# A nanobody against competence protein ComFB

The target, ComFB from Gammaproteobacteria: MRLDNSIHNYYEHLVLDYINLHFEEDLSDNYISDLICLTLNKLPPKYIRHEVDMAFYLPQVERLEMEGKVDKAIQEAQLFLKDAYPSKS

The starting binder, a nanobody: QVQLVESGGGLVQAGGSLRLSCAVSGRTRGIRLMGWFRQAPGKEREFVATISVIFGSTLYADSVKGRFTISRDTAKNMVFLQMNSLKIEDTALYYCAVGETSFTGYKIRESDFDYWGQGTQVTVSS

This is the structural model for those sequences.
């Protein structure tokens, strides 16, 4: 049996939204892929089949809390990757 | 160092509207949360509304839900509170506040906010 393509982790959507809103296009694909991987591994599982269920049924305080977890996880992953992707600045 | 300047307060009749503004300046790069609190005479300061800088998600106190709207202008580092259908009970000193720590709790607290404005008075008359 294979995992159904309709099953995905809702935190993937939040991580991608964060990156699209706040990261510039000048970062390498390798850096972005490493960032996503490290970030998702710091987040709890939240598997869903129907994204619309999150839009209608997620309490606002829980949405804010999940978004805060993503923000914290991304900041930690960026700090970790600083050694692997050194910058001159 | 973050500095906040509120404006837009005043005297308004019940049922009326006001829009509060807060200009945020200084080292704003680390701000994660923006919000409004209020303190009525003889009462403790209470949460009104907050907006996430990162995702734009909002949360309101039950007492203002449906009447007040928080928003921000990302280009100008401003946060706004549109107050409609004002009641006498909304009379208070309104404070703008911002926080640098990602919110991960289950309840908004004053400790989630690191910098505070001086407040702007809103007085609602009958």
């Amino acid at each position: 049996m294979r995992l159904d393509n309709s099953i995905h982790n809702y935190y993937e959507h939040l991580v991608l939204d964060y990156i699209n809103l706040h990261f510039e296009e000048d970062l390498s694909d390798n850096y972005i892929s490493d960032l996503i991987c490290l970030t998702l591994n710091k987040l709890p599982p939240k598997y869903i089949r129907h994204e619309v269920d999150m839009a209608f049924y997620l309490p606002q305080v829980e949405r804010l809390e999940m978004e805060g977890k993503v923000d914290k996880a991304i900041q930690e992953a960026q700090l970790f990757l600083k050694d692997a992707y050194p910058s001159k600045s | 160092q973050v500095q906040l300047v509120e404006s837009g307060g005043g005297l308004v009749q019940a049922g009326g509207s006001l829009r509060l503004s807060c200009a945020v300046s200084g080292r704003t790069r680390g701000i994660r949360l923006m919000g409004w609190f209020r303190q009525a005479p003889g009462k403790e300061r209470e949460f009104v509304a907050t907006i996430s800088v990162i995702f734009g998600s909002t949360l309101y106190a039950d007492s203002v839900k449906g009447r007040f709207t928080i928003s921000r202008d990302t280009a100008k580092n401003m946060v706004f509170l549109q107050m409609n259908s004002l009641k006498i009970e909304d009379t208070a000193l309104y404070y703008c506040a911002v926080g640098e720590t990602s919110f991960t709790g289950y309840k908004i607290r004053e400790s989630d906010f690191d910098y505070w404005g001086q407040g702007t008075q809103v007085t609602v008359s009958s």

Residues are numbered sequentially along each chain, not by an antibody scheme. All structures and binding effects here are computed, and none is measured.

## The site

The site is helical, with target Leu14 to His22 on one side and Gln60 to Gln75 on the other. From the binder's CDR1, Arg32 forms a salt bridge with target Asp71 and a hydrogen bond to Gln75. CDR2 contributes Ile54, Phe55, Ser57 and Leu59, while CDR3 contributes Ser102, Phe103 and Thr104.

Each variant is built on and compared with the template, the best design so far. Substitutions are always in the binder.

## CDR2 and CDR3 against the helices

Problem: Which way does predicted binding move with alanine in place of Ser57 and serine in place of Thr58?

Solution: Sharply downward. In the template, Ser57 hydrogen-bonds to target Glu67 and Thr58 grazes target Gln60. The variant cannot be placed reliably on the target. Alanine lacks the hydroxyl for that bond, a plausible cause, but the two substitutions are not separated.

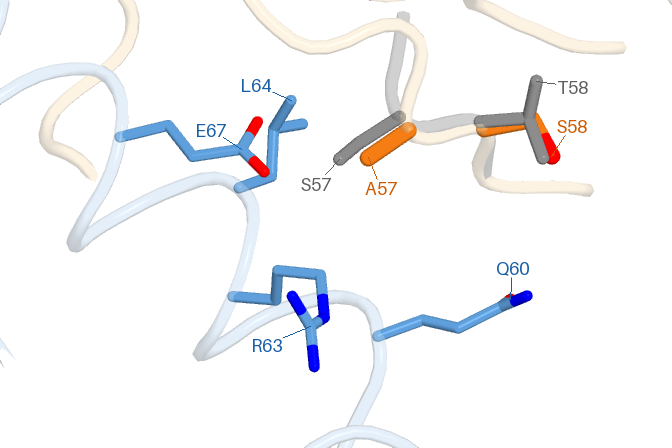
Alanine in place of Ser57 and serine in place of Thr58 near target Gln60, Arg63, Leu64 and Glu67, with old side chains gray, new ones orange and target residues blue. These views use one predicted model apiece and draw its polar contacts as dashes; some don't hold up in repeat predictions, and the text doesn't count them.

Problem: Suppose we introduce proline in place of Ser102. What happens to predicted binding?

Solution: It increases, and this variant becomes the template. Serine lies against target Gly68 and Asp71 and hydrogen-bonds to Asp71 and Gln75. Proline gives up both bonds, and binder Arg32 loses its bond to Gln75, but the ring packs on Gly68, Asp71 and now Lys72. Broader packing and a stiffer loop may outweigh the lost bonds, which compete with water anyway.

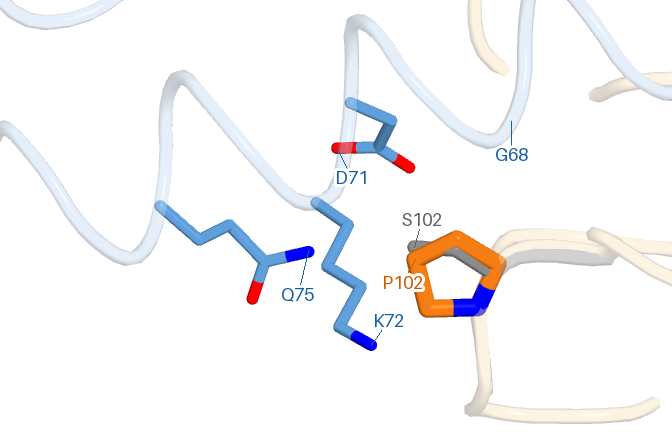
Proline in place of Ser102, with target Gly68, Asp71, Lys72 and Gln75.

Problem: What do methionine in place of Ser52 and glutamine in place of Ser57 do to modelled binding?

Solution: It becomes much weaker. Ser52 lightly brushes target Leu64 and Glu67, and Ser57 bonds to that same glutamate. No dependable bound structure emerges for the variant. Two longer side chains may crowd this spot, though either could be responsible.

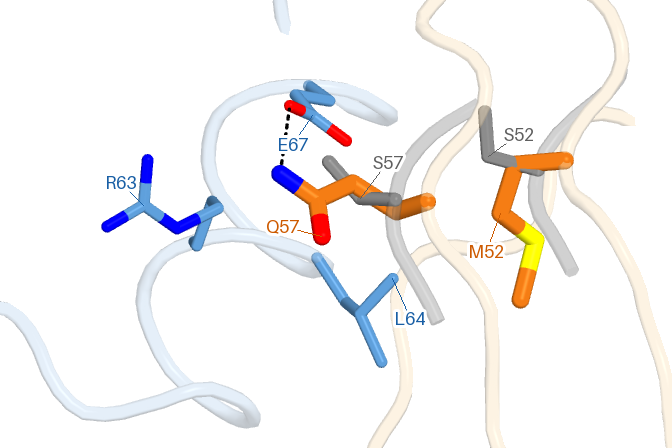
Methionine in place of Ser52 and glutamine in place of Ser57, with target Arg63, Leu64 and Glu67.

Problem: True or false: alanine in place of Ile54 raises predicted affinity.

Solution: True, it goes up, and the template now carries Ala54 as well as Pro102. Isoleucine packs on target Tyr18 and His22, whereas alanine packs on Tyr18 and Asp71. The backbone hydrogen bond to His22 survives. A lone methyl group may let the loop settle more comfortably against the helices.

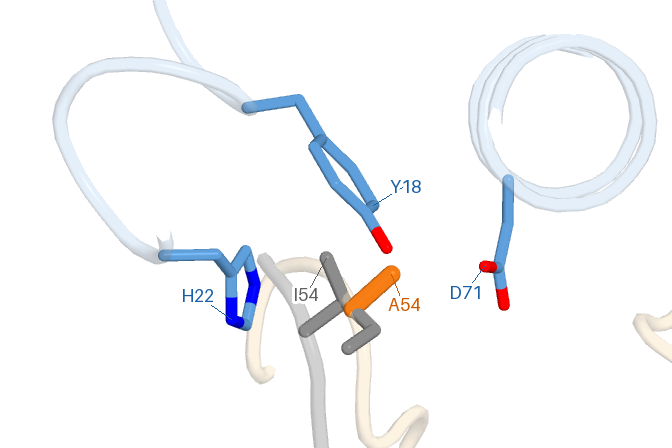
Alanine in place of Ile54, with target Tyr18, His22 and Asp71.

Problem: Does the variant with glutamate in place of Lys107 gain or lose predicted affinity?

Solution: Neither, to any clear degree, so the template stands. Both side chains only skim target Val61. With no charged partner in contact, reversing the charge apparently matters little.

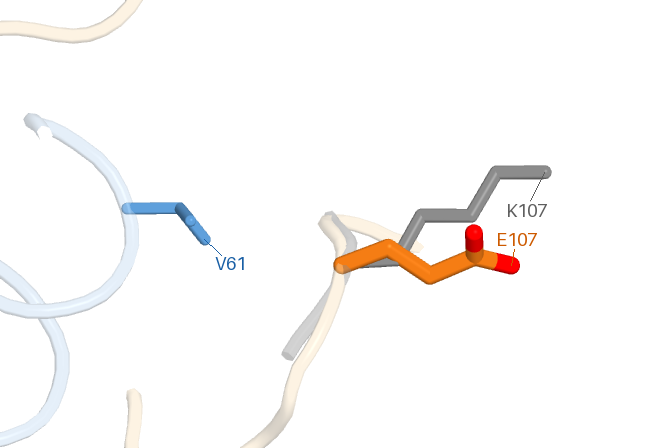
Glutamate in place of Lys107, with target Val61.

Problem: In which direction does computed binding go with lysine in place of Ser57?

Solution: Steeply down. Lysine might seem a natural partner for target Glu67, but it trades serine's hydrogen bond for packing on target Arg63, Leu64 and Glu67. Its positive charge also lands near that of Arg63, so repulsion probably adds to the cost of the missing bond.

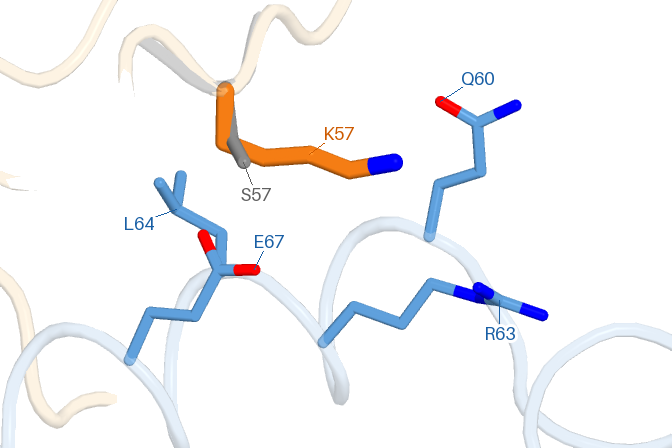
Lysine in place of Ser57, with target Gln60, Arg63, Leu64 and Glu67.

Problem: Say we put aspartate in place of Ser57 and asparagine in place of Leu59. What becomes of predicted binding?

Solution: It decreases greatly. Aspartate rests on target Leu64 and brings a negative charge close to Glu67, where serine makes a hydrogen bond. Leu59 covers target Gln60, Val61 and Leu64, but the polar asparagine holds no lasting contact. Both changes look unfavorable, and their shares are unknown.

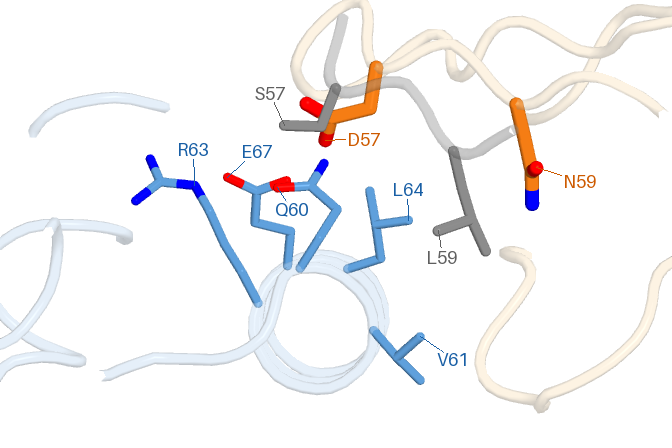
Aspartate in place of Ser57 and asparagine in place of Leu59, with target Gln60, Val61, Arg63, Leu64 and Glu67.

## Along the helix from Gln60 to Lys72

Problem: What consequence do isoleucine in place of Leu59 and arginine in place of Pro102 have for predicted binding?

Solution: It weakens drastically. The template packs Leu59 on target Gln60, Val61 and Leu64, and Pro102 on Gly68, Asp71 and Lys72. Isoleucine branches closer to the backbone, and arginine is long, flexible and charged. Either might spoil the fit, but the variant's placement is too uncertain to tell.

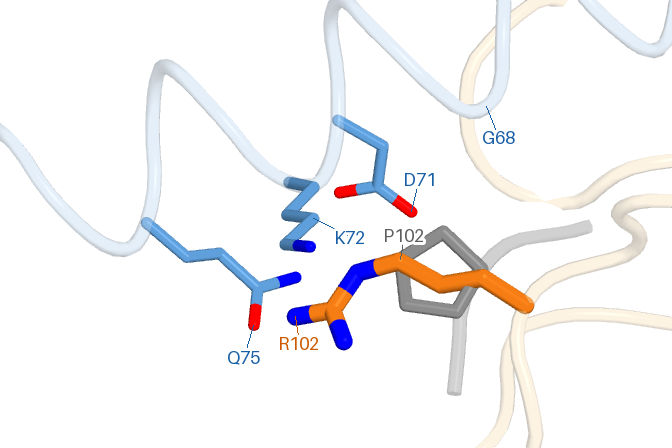
Arginine in place of Pro102, with target Gly68, Asp71, Lys72 and Gln75.

Problem: True or false: valine in place of Thr104 boosts modelled affinity.

Solution: False; it goes down. The two residues are similar in shape and both pack on target Gly68 and Lys69, so the contacts do not explain the drop. Threonine's hydroxyl may suit the polar surroundings better than a methyl group.

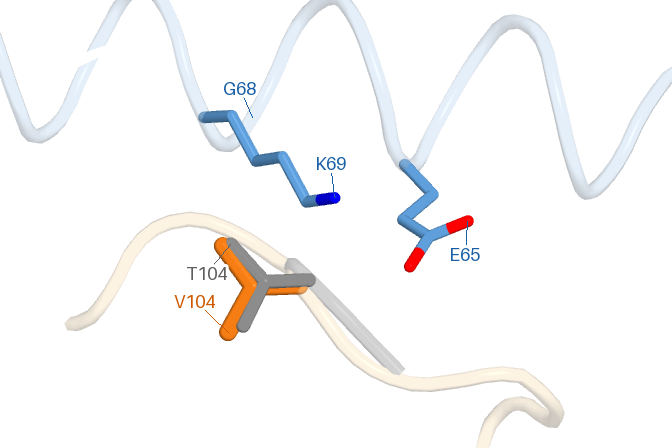
Valine in place of Thr104, with target Glu65, Gly68 and Lys69.

## Around Tyr18 and Leu64

Problem: Is affinity predicted to be gained or lost with valine in place of Ala54 and phenylalanine in place of Tyr106?

Solution: Lost, by a wide margin. Valine keeps the contact with target Tyr18 and the backbone bond to His22, but packs on His22 instead of Asp71, as isoleucine does. Either aromatic residue at 106 just grazes target Val61. The result fits a preference for a small residue at 54, although the missing tyrosine hydroxyl may also count.

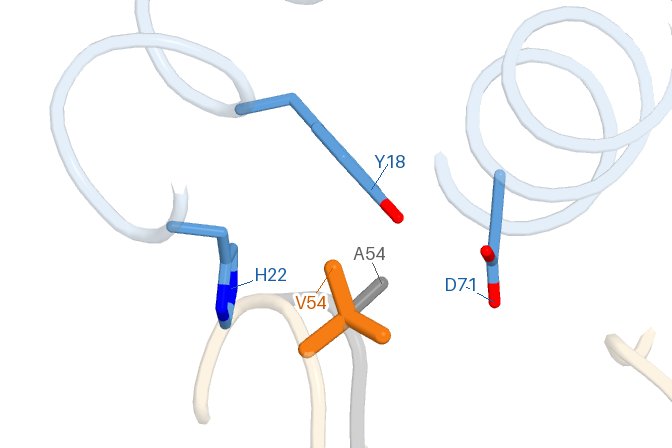
Valine in place of Ala54, with target Tyr18, His22 and Asp71.

Problem: Where does predicted binding move with alanine in place of Ser52 and valine in place of Tyr106?

Solution: Upward, and both substitutions join the template. Serine brushes target Leu64 and Glu67, alanine only Leu64, while position 106 stays in faint contact with target Val61. Meanwhile, binder Phe55 gains packing on target Asp17. The smaller residues may let the loops seat better, but neither can be credited alone.

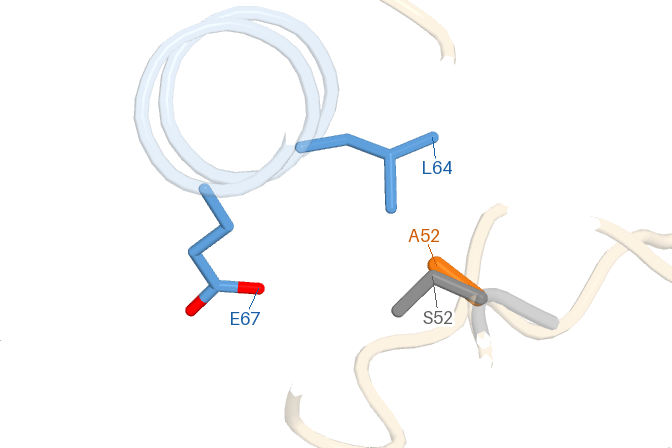
Alanine in place of Ser52, with target Leu64 and Glu67.

Problem: If we introduce proline in place of Phe55, what is expected to happen to binding?

Solution: It falls steeply. The phenyl ring spans both sides of the site, packing on target Leu14, Asp17, Tyr18, Leu21, Glu67 and Val70. With proline, the model finds no convincing bound arrangement. Proline probably cannot fill this largely hydrophobic space, and it may distort the loop too.

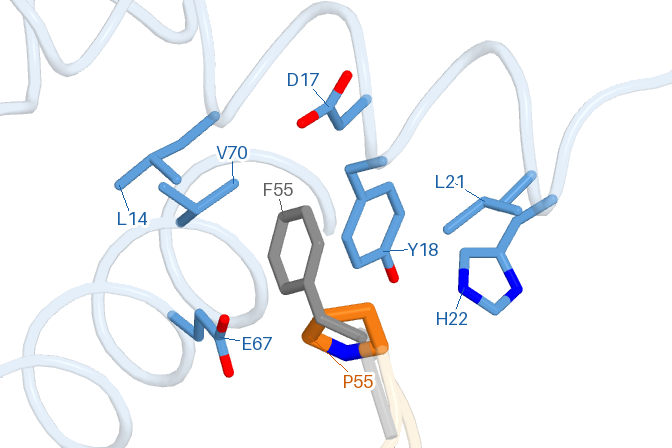
Proline in place of Phe55, with target Leu14, Asp17, Tyr18, Leu21, His22, Glu67 and Val70.

## CDR1 and the neighboring loops

Problem: What effect does aspartate in place of Met34 have on computed binding?

Solution: Essentially none, and Met34 stays. Neither residue keeps in contact with the target. This says little about folding, which a charge at a normally buried position could disturb.

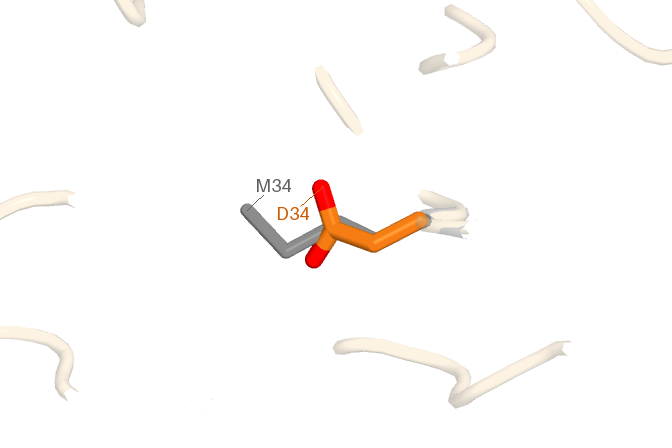
Aspartate in place of Met34, with no target residue close enough to draw.

Problem: True or false: valine in place of Arg32 together with asparagine in place of Thr58 improves predicted affinity.

Solution: False; it declines. In the current template, Arg32 forms a salt bridge with target Asp71 and a hydrogen bond to Tyr18, whereas valine merely leans on Asp71. Asn58 turns a faint touch on target Gln60 into a backbone hydrogen bond.

Other contacts shift as well. Binder Gly30 gains a backbone bond to target Gln75, and binder Thr50 and Ala52 gain packing on Leu64 and Glu67, respectively. Binder Phe55, Pro102 and Phe103 lose target Val70, Asp71 and Leu64, in that order. The lost salt bridge is a likely contributor, though its effect is not isolated.

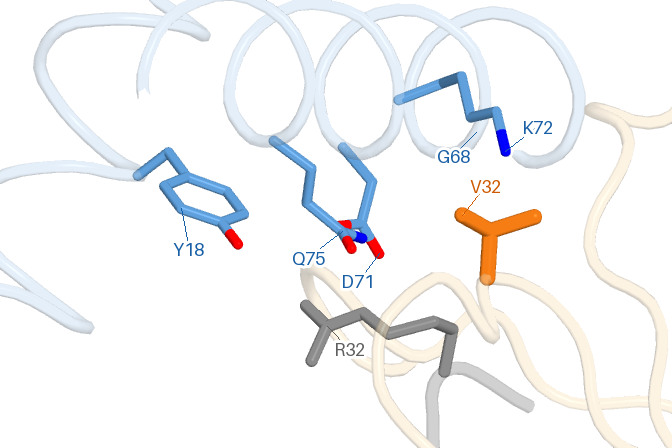
Valine in place of Arg32, with target Tyr18, Gly68, Asp71, Lys72 and Gln75.

Problem: Does leucine in place of Glu100 bring a gain or a loss in modelled affinity?

Solution: Neither, so Glu100 remains. Glutamate makes no persistent contact with the target, and leucine finds none. Added hydrophobic surface presumably offers little without something to pack against.

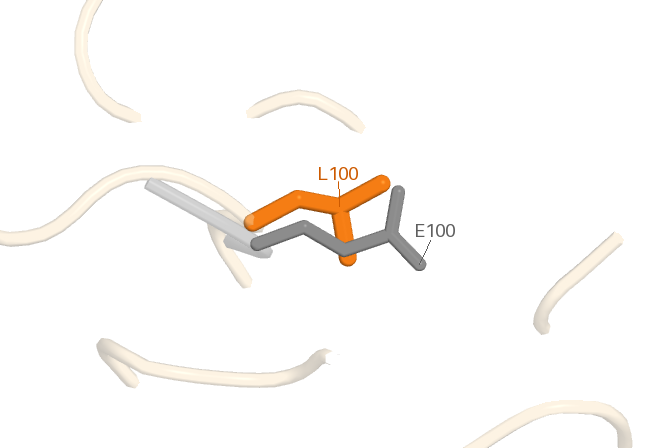
Leucine in place of Glu100, with no target residue close enough to draw.

Problem: Which direction does predicted binding take with isoleucine in place of Val53 and methionine in place of Ser57?

Solution: Far downward. Position 53 skims target His22 either way. Methionine replaces the hydrogen bond to target Glu67 with packing on Gln60, Arg63 and Leu64, while binder Leu59 loses target Gln60 and binder Phe103 loses Val61. Methionine's bulk may displace these neighbors, though a role for isoleucine cannot be excluded.

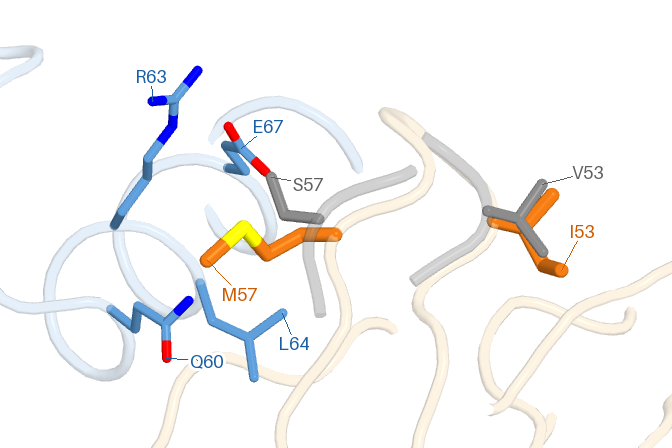
Isoleucine in place of Val53 and methionine in place of Ser57, with target Gln60, Arg63, Leu64 and Glu67.

Problem: Suppose we put serine in place of Arg29. How does computed binding respond?

Solution: It stays about level, and the template is unchanged. Unlike binder Arg32, this arginine has no steady partner on the target, and neither does serine, so there seems to be little to lose.

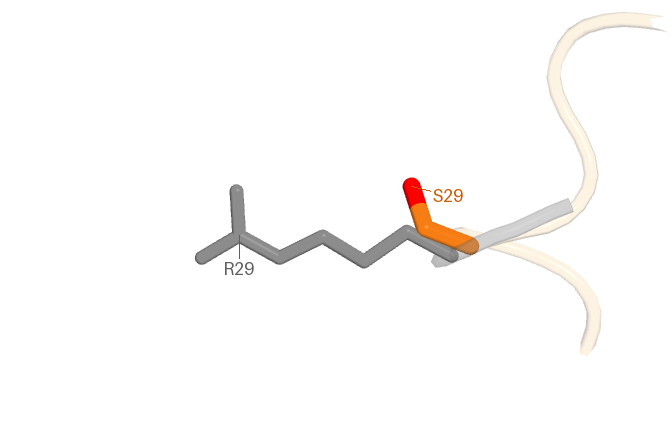
Serine in place of Arg29, with no target residue close enough to draw.

Problem: What follows for predicted binding from alanine in place of Val106 and valine in place of Ile108?

Solution: No real change, and neither is kept. Alanine grazes target Val61 just as Val106 does, and shortening Ile108 removes only a faint touch on target Leu64. Such marginal contacts appear to contribute little.

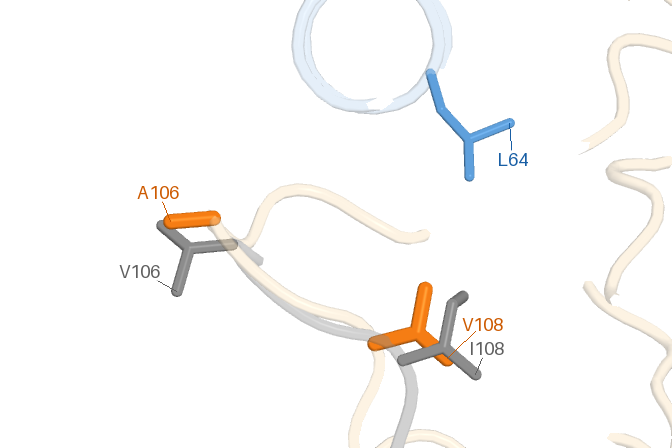
Alanine in place of Val106 and valine in place of Ile108, with target Leu64.

Problem: True or false: valine in place of Ser57 lifts predicted affinity.

Solution: False; it drops. Valine packs on target Leu64 but cannot hydrogen-bond to Glu67. Binder Thr58 gains a backbone bond to target Gln60, while binder Phe103 loses its packing on Val61. Since this uncharged substitution is made alone, it suggests that serine's small size and hydroxyl matter in themselves.

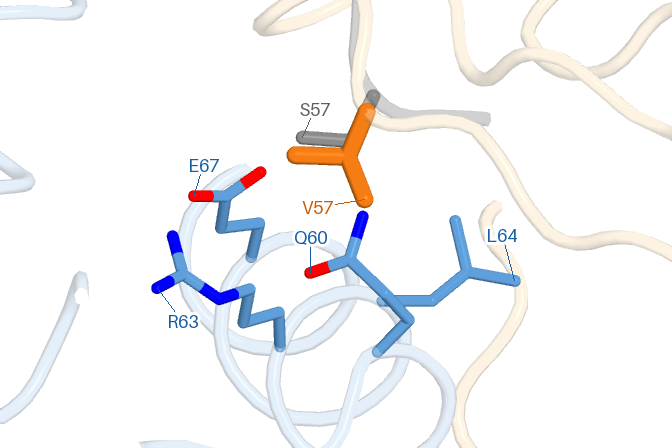
Valine in place of Ser57, with target Gln60, Arg63, Leu64 and Glu67.

## The whole interface

The best design overall: QVQLVESGGGLVQAGGSLRLSCAVSGRTRGIRLMGWFRQAPGKEREFVATIAVAFGSTLYADSVKGRFTISRDTAKNMVFLQMNSLKIEDTALYYCAVGETPFTGVKIRESDFDYWGQGTQVTVSS

It has alanine in place of both Ser52 and Ile54, proline in place of Ser102 and valine in place of Tyr106. It is predicted to bind far better than the starting nanobody, and its interface is modelled with confidence.

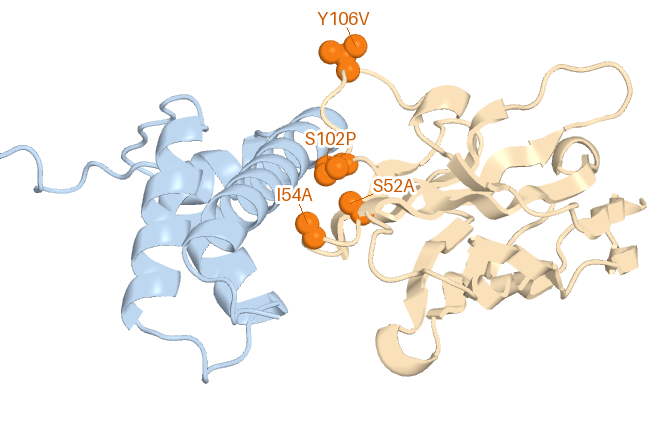
The final complex, with the target pale blue, the binder pale orange and the side chains that differ from the start as orange spheres.

The predictions favor a large aromatic residue at binder position 55, between target Leu14, Tyr18, Leu21 and Val70, with a small alanine beside it at 54. At 57 they favor serine, bonded to target Glu67. Every variant replacing it fares worse, and with target Arg63 and Glu67 both nearby, either charge risks repulsion.

Binder Leu59 and Phe103 supply hydrophobic cover for target Val61 and Leu64, although neither is varied alone. Farther along the helix, the predictions favor a compact proline at 102 and a polar threonine at 104 around target Gly68, and support keeping Arg32 paired with target Asp71. Ala52 and Val106 are favored as a pair, while the substitutions tried at 29, 34, 100, 107 and 108 make little difference.

The changes to avoid, by these predictions, are added bulk at 54, bulk or charge at 57, proline at 55 and valine at 104.